The target is a DUF2019 domain-containing protein from Butyricimonas virosa.

Target sequence: MRKIKNVEDALILFESNVDIIHECSKSGNYRKGNRAYDHVETIVKYLLENNAIESLKTFYESSDLYLRLSAAVYLAPLDSENCYKIIKEIMDADEGWASFDAKYTLKEWSKLSDPKVYDRILAK

Starting nanobody, numbered sequentially along the chain: QVKLQESGGGLVQPGESLTLSCAVSVRIEDLDHLGWYRQAPGKQREMVASINDIGNTLYLDSVKGRFTVSRDNTKNTVKLQMNSLKPEDTAIYYCNAIRREGRRQIFYWGQGTQVTVSS

The two are predicted to dock like this:
């Protein structure tokens, strides 16, 4: 992944890598999908280090359910009540990989919404 | 580490049914997702059906209503019931398992089993 220039660039890269993860789930190209996951964690680390993690809220209203889900997952440690509602709405939509992942995400909710998640990402 | 063995492929006529089965070498309760992908000659591999450890399912749109994925924790197997088969369903079908490590996914694949629906 290329060097992140600023917060706006981080958001573009976040969306791009989330799209890659989504397509790799459909094709089963898990190595490429995992590289994109690693890129997303690098982007989230950048946003945390620059006190800009809340910029991901721009994706809360995305028509792309998978992008909306991904943003809600990384905001969950800080905005847990809203992210839970967003993920539940995606689950209830019952549409494609996004809804399938949302159902599984809510199973793991206490782990994903734990504030210590950010400590793990920053320690990388 | 996770070994997957498919069975049940074959040659059938349009409209007929087949059941694919997959034996899994680990407890399937310990896997996050199980399912089936397929690849036709010259095409990209595509997800056909997935089932997670809490029983939620996802299907490729073109197989919805015709295919059913199921799991049997006691027999450590995952199955794909394929009804109303069409020539377009002709492909190698792969059993697939997914284990999550944090946010990363590790995919495990079977060897594949051929399904041919005559035209």

All structures and outcomes here are computational predictions, judged at the binding interface rather than measured.

Problem: How does the starting nanobody, the initial working design, respond to S50->A/R100->Q, in CDR2 and CDR3?

Solution: It ranks about the same, so neither swap is kept. Alanine at 50 lies against target F100 just as serine does. Glutamine at 100 gives up the arginine's salt bridge to target D101 and most of its contact with target Y104. This suggests that the arginine adds little overall, although the two swaps could offset each other.

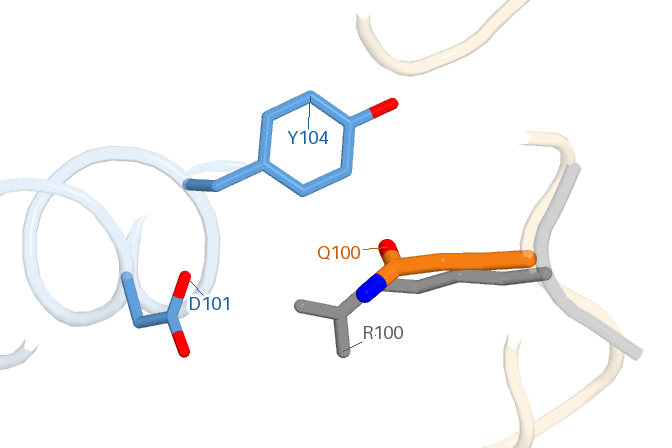
The binder's R100->Q swap beside target D101 and Y104, with the old side chain gray, the new one orange and target residues blue. In every panel, a dashed line is a polar contact in that particular model; the discussion ignores those that don't recur across predictions.

Problem: What does R104->Y do in the binder's CDR3?

Solution: The ranking hardly moves, and the working design stays as it is. Arginine rests against target N34 and pairs with the charge of target D38. Tyrosine lies along target N34, Y37 and D38, so broader packing appears to make up for the lost salt bridge.

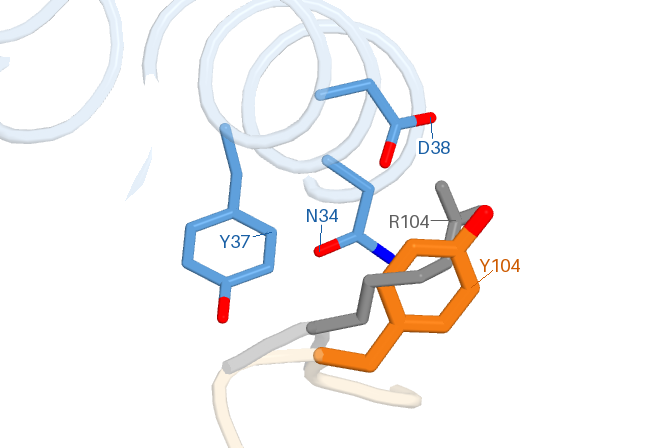
The binder's R104->Y swap with target N34, Y37 and D38.

Problem: How does the design fare with a hydrophobic side chain in CDR2, through N52->L?

Solution: It ranks about level with the working design, and N52 stays. Both side chains meet target F100, but leucine trades target Y104 for K103, which binder I54 now also reaches. The packing seems to be rearranged without being improved.

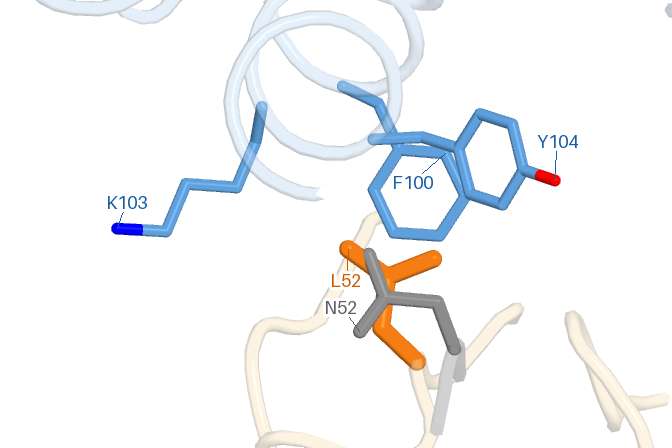
The binder's N52->L swap with target F100, K103 and Y104.

Problem: What happens when D53->G removes a side chain from CDR2?

Solution: There is no real change in rank, and the swap is left behind. Aspartate forms a salt bridge with target K107 and leans on target Y104, whereas glycine only grazes that ring. An exposed salt bridge often earns little because water solvates both charges well, which may be the case here.

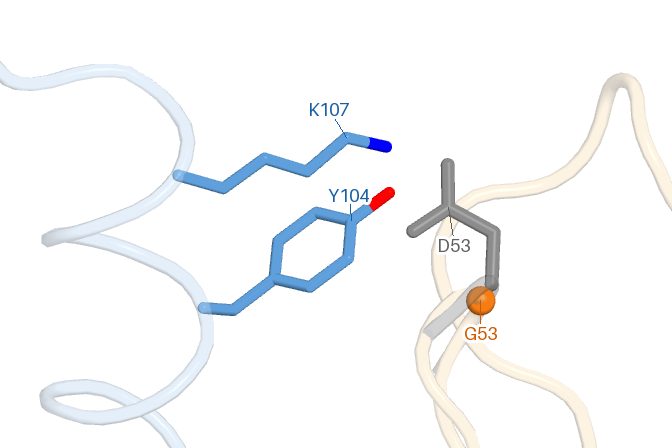
The binder's D53->G swap with target Y104 and K107.

Problem: Where does the CDR3 pair R100->Y/Q105->K leave the design?

Solution: It ranks better and becomes the working design. Tyrosine at 100 replaces the arginine's salt bridge to target D101 with a hydrogen bond and packing, and still meets target Y104. Lysine at 105 keeps the backbone hydrogen bond to target N34, adds a hydrogen bond to target S25 and takes over the salt bridge to D101.

That target acid now has both a charged partner and a neutral donor, which plausibly outweighs the packing lost at binder D32, S50 and N56. Since the swaps arrive together, neither can claim the gain alone.

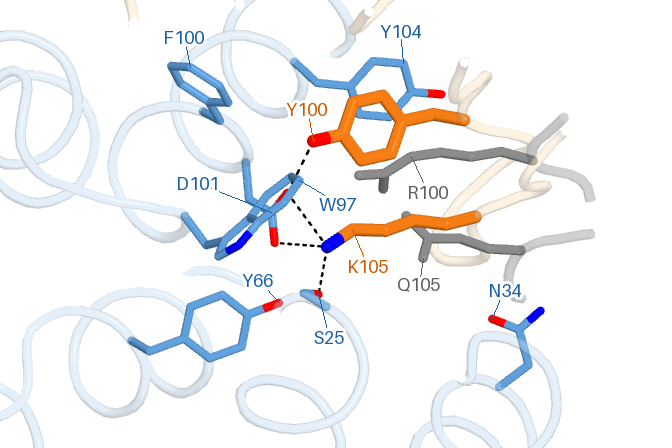
The binder's R100->Y/Q105->K swaps among target residues including S25, N34, D101 and Y104.

Problem: What follows from placing a positive charge in CDR2 with L58->K?

Solution: The design ranks far worse, so L58 remains. Leucine covers a largely nonpolar patch formed by target G96, W97 and F100. Lysine retains only F100 of that patch and reaches to target D94, making a salt bridge and a hydrogen bond to its backbone. In the binder's framework, M47 loses its backbone hydrogen bond with target K26, and Y37 loses contact with target G28.

Binder K105 gains a hydrogen bond to target Y66, but the new polar contacts apparently cannot repay the loss of hydrophobic packing and the disturbed framework.

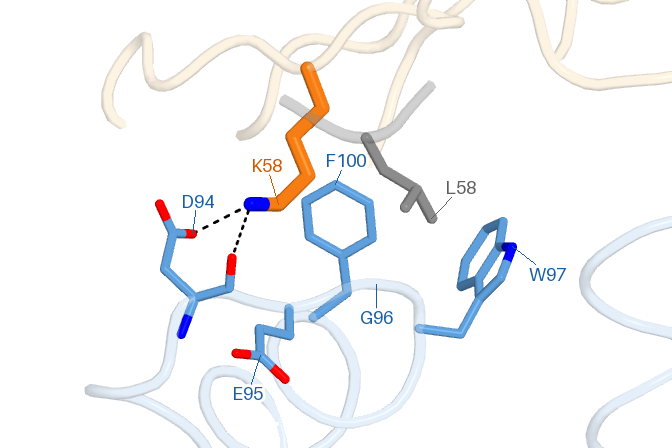
The binder's L58->K swap near target D94, G96, W97 and F100.

Problem: How do two small hydroxyl side chains perform, with D32->T/N56->S in CDR1 and CDR2?

Solution: Together they rank worse and are dropped. The original residues only brush the target, while T32 rests on target Y104 and S56 hydrogen-bonds to target K103. Binder S50 also regains target F100. Against these gains, binder Y100 stops packing against target D101. That loss may matter, but the contacts do not clearly explain the result.

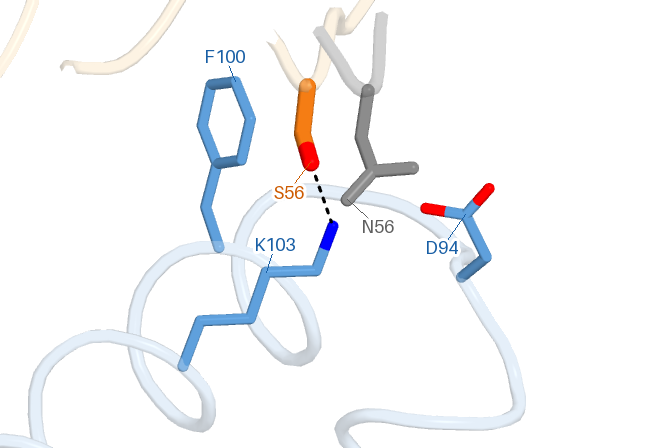
The binder's N56->S swap with target D94, F100 and K103.

Problem: What is the effect of D32->Y/I98->L, in CDR1 and CDR3?

Solution: This design ranks worse, and the working design stands. Tyrosine at 32 lies against target Y104 and K107, which aspartate hardly reaches, and binder K105 picks up a hydrogen bond to target Y66. However, leucine at 98, branched differently from isoleucine, nearly loses touch with target W97, and binder Y100 no longer packs against target D101. The lost packing may outweigh the additions, though neither swap can be singled out.

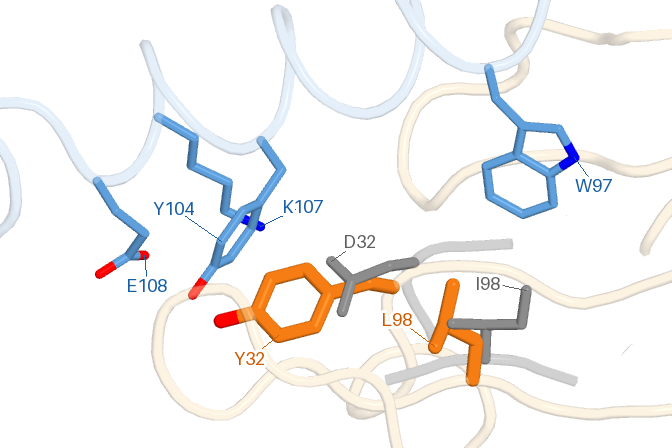
The binder's D32->Y/I98->L swaps with target W97, Y104, K107 and E108.

Problem: How does T57->I/K105->L, in CDR2 and CDR3, compare with the working design?

Solution: It ranks worse, and neither swap is carried forward. Position 57 only skims target F100 with either side chain. Leucine at 105 preserves the backbone hydrogen bond to target N34 but cannot make lysine's hydrogen bond to target S25 or its salt bridge to D101. Binder Y100 also loses its packing against that acid, while binder S50 regains target F100. The likeliest reading is that a nonpolar side chain at 105 leaves a polar site unsatisfied, although that swap is not tested alone.

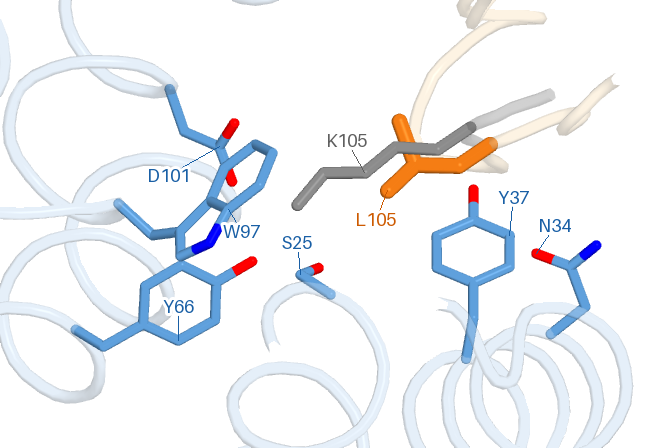
The binder's K105->L swap among target residues including S25, N34, Y66 and D101.

Problem: What comes of Y100->R/G102->L in CDR3?

Solution: The pair ranks worse and is set aside. Arginine restores its salt bridge to target D101 and still meets target Y104, but the tyrosine's hydrogen bond and packing at D101 are gone. Leucine at 102 makes only glancing contact with target Y104 and L112, little more than glycine does.

With binder K105 already paired to the acid, a second positive charge may be worth less than a ring. Losing glycine's flexibility could also strain the loop.

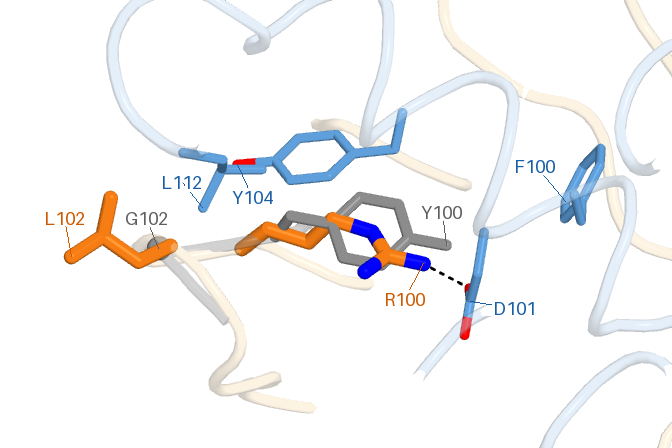
The binder's Y100->R/G102->L swaps with target F100, D101, Y104 and L112.

Problem: How does the design respond to an acid in CDR3, through I106->E?

Solution: Its rank is essentially unchanged, and I106 is retained. Either side chain is only in faint contact with target Y30, which probably explains why so large a change in chemistry matters so little.

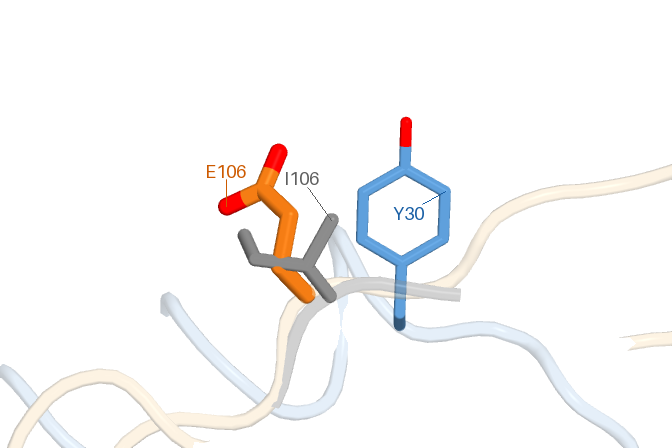
The binder's I106->E swap beside target Y30.

Problem: What happens when Y100->A/R104->T shortens two CDR3 side chains?

Solution: The result ranks far worse, and both swaps are discarded. Alanine at 100 has no lasting contact with the target, where tyrosine engages target D101 and Y104. Threonine at 104 still touches target N34 but lacks the salt bridge to D38. The losses spread, as binder I98 leaves target W97 and binder K105 loses its hydrogen bond to target S25.

New contacts from binder D32, M47 and S50 do not compensate. The loop seems to need longer side chains at one or both of these positions.

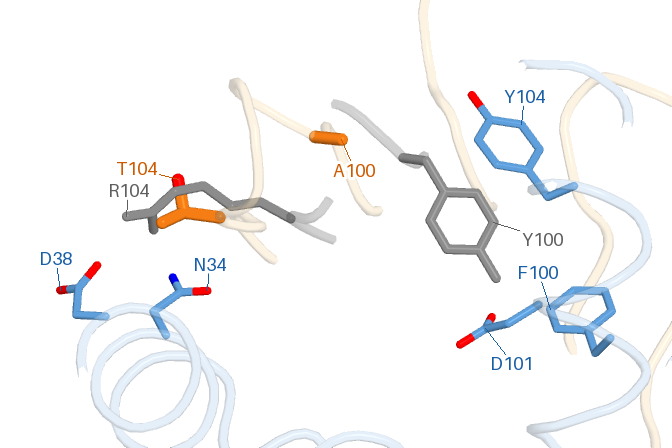
The binder's Y100->A/R104->T swaps with target N34, D38, F100, D101 and Y104.

Problem: What do two tryptophans bring, with S50->W/I98->W in CDR2 and CDR3?

Solution: They make the design rank far worse, so neither is adopted. Tryptophan at 50 settles against target W97, which serine only grazes. Tryptophan at 98, however, gives up isoleucine's contact with W97 and finds no stable replacement. Binder Y100 loses both its hydrogen bond and its packing at target D101, and binder R103 leaves target V73. Despite added packing from binder D32, M47 and N56, the extra bulk probably pushes CDR3 out of position.

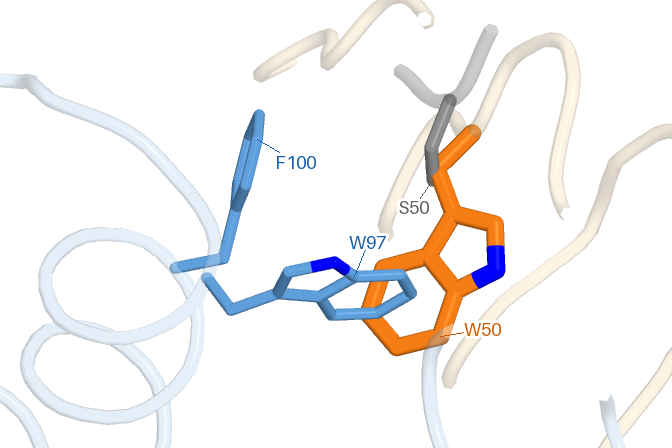
The binder's S50->W swap with target W97 and F100.

Problem: How do the neighbouring CDR3 swaps R103->G/R104->Y fare?

Solution: They rank better, and both join the working design. Glycine at 103 surrenders most of the arginine's contact with target Y37 and its packing against V73. Tyrosine at 104 spreads over target N34, Y37 and D38, replacing the salt bridge to D38 with a hydrogen bond. Binder K105 also gains a hydrogen bond to target Y66.

On the starting nanobody, R104->Y alone is neutral and lacks that bond to D38, so context appears to matter. Glycine may let the ring settle, or the swaps already made at 100 and 105 may help. Removing R103 could also be useful in itself.

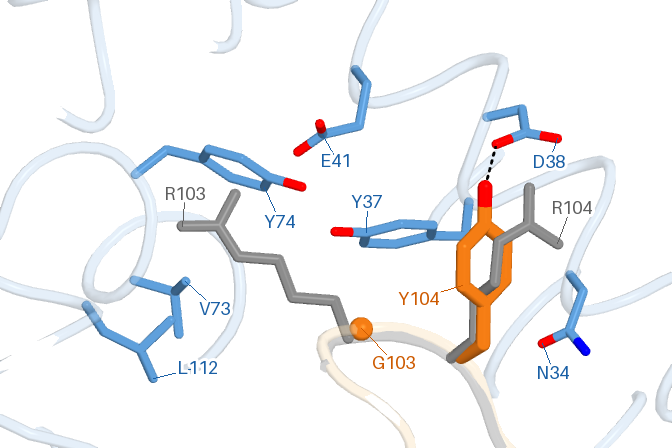
The binder's R103->G/R104->Y swaps among target residues including N34, Y37, D38 and V73.

Problem: What is the result of taking a ring out of CDR3 with F107->G?

Solution: The design ranks better and takes over as the working design. Phenylalanine lies against target G28 and Y30, while glycine scarcely reaches Y30. With the ring gone, binder Y37 and N96 both hydrogen-bond to target Y30, and binder M47 replaces I98 against target W97. The phenylalanine seems to keep the target's tyrosine from these polar partners, so a side chain can make contacts and still be in the way.

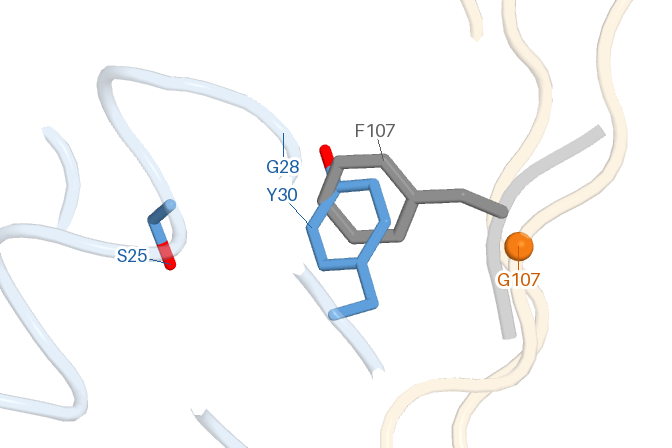
The binder's F107->G swap with target S25, G28 and Y30.

Problem: How does D53->Y, an aromatic swap in CDR2, affect the design?

Solution: It ranks much as before, and D53 is kept. Aspartate, now paired with target K103, gives way to a ring lying against target K103 and K107, and binder N96 adds packing against target Y30. As with glycine at this position, losing the salt bridge has no clear cost, which suggests a tolerant site.

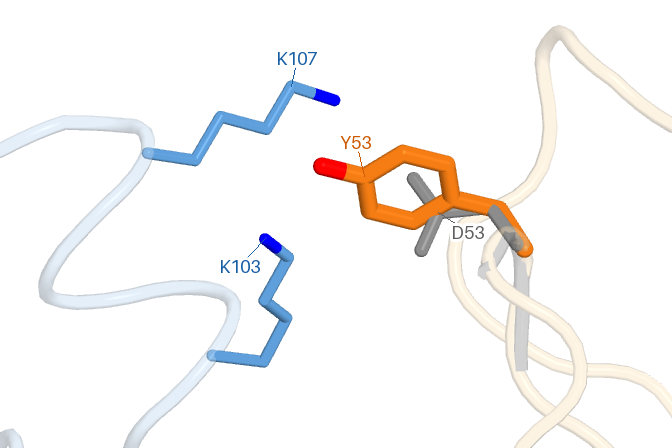
The binder's D53->Y swap with target K103 and K107.

The best design overall carries R100->Y/R103->G/R104->Y/Q105->K/F107->G, all in CDR3. It ranks far better than the starting nanobody, and its interface is predicted with confidence.

Final sequence: QVKLQESGGGLVQPGESLTLSCAVSVRIEDLDHLGWYRQAPGKQREMVASINDIGNTLYLDSVKGRFTVSRDNTKNTVKLQMNSLKPEDTAIYYCNAIRYEGGYKIGYWGQGTQVTVSS

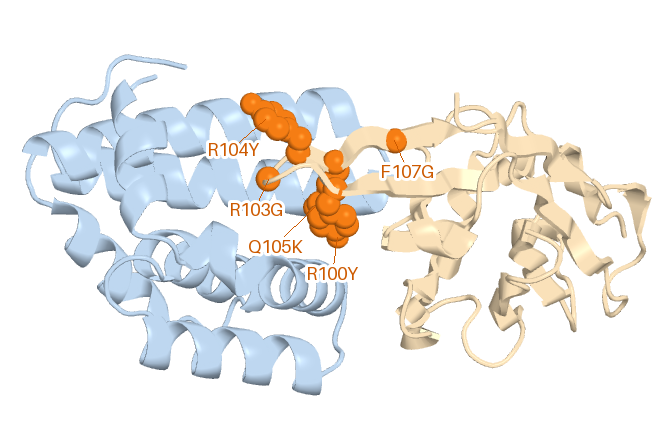
The whole final complex, with the target pale blue, the binder pale orange and the side chains that differ from the start as orange spheres.

Against this target, the predictions favor a CDR3 that surrounds target D101, with a tyrosine at binder position 100 to pack and hydrogen-bond, and a lysine at 105 to supply the charge and reach target S25 and Y66. They favor tyrosine at 104, together with glycine at 103, against target N34, Y37 and D38. Glycine at 107 appears to leave room for target Y30 to meet binder Y37 and N96.

Outside CDR3, they favor keeping hydrophobic L58 over target G96, W97 and F100, along with the framework contacts from binder Y37, Q44, R45, M47 and W109 to the target stretch from S25 to Y30. Binder positions 52, 53 and 106 tolerate the swaps tried. The predictions argue against lysine at 58 and, from paired swaps only, against a nonpolar residue at 105, short side chains at 100 and 104, and tryptophans at 50 and 98. Added contacts around binder 32 and 56 bring no predicted benefit in designs that also loosen the packing around target D101.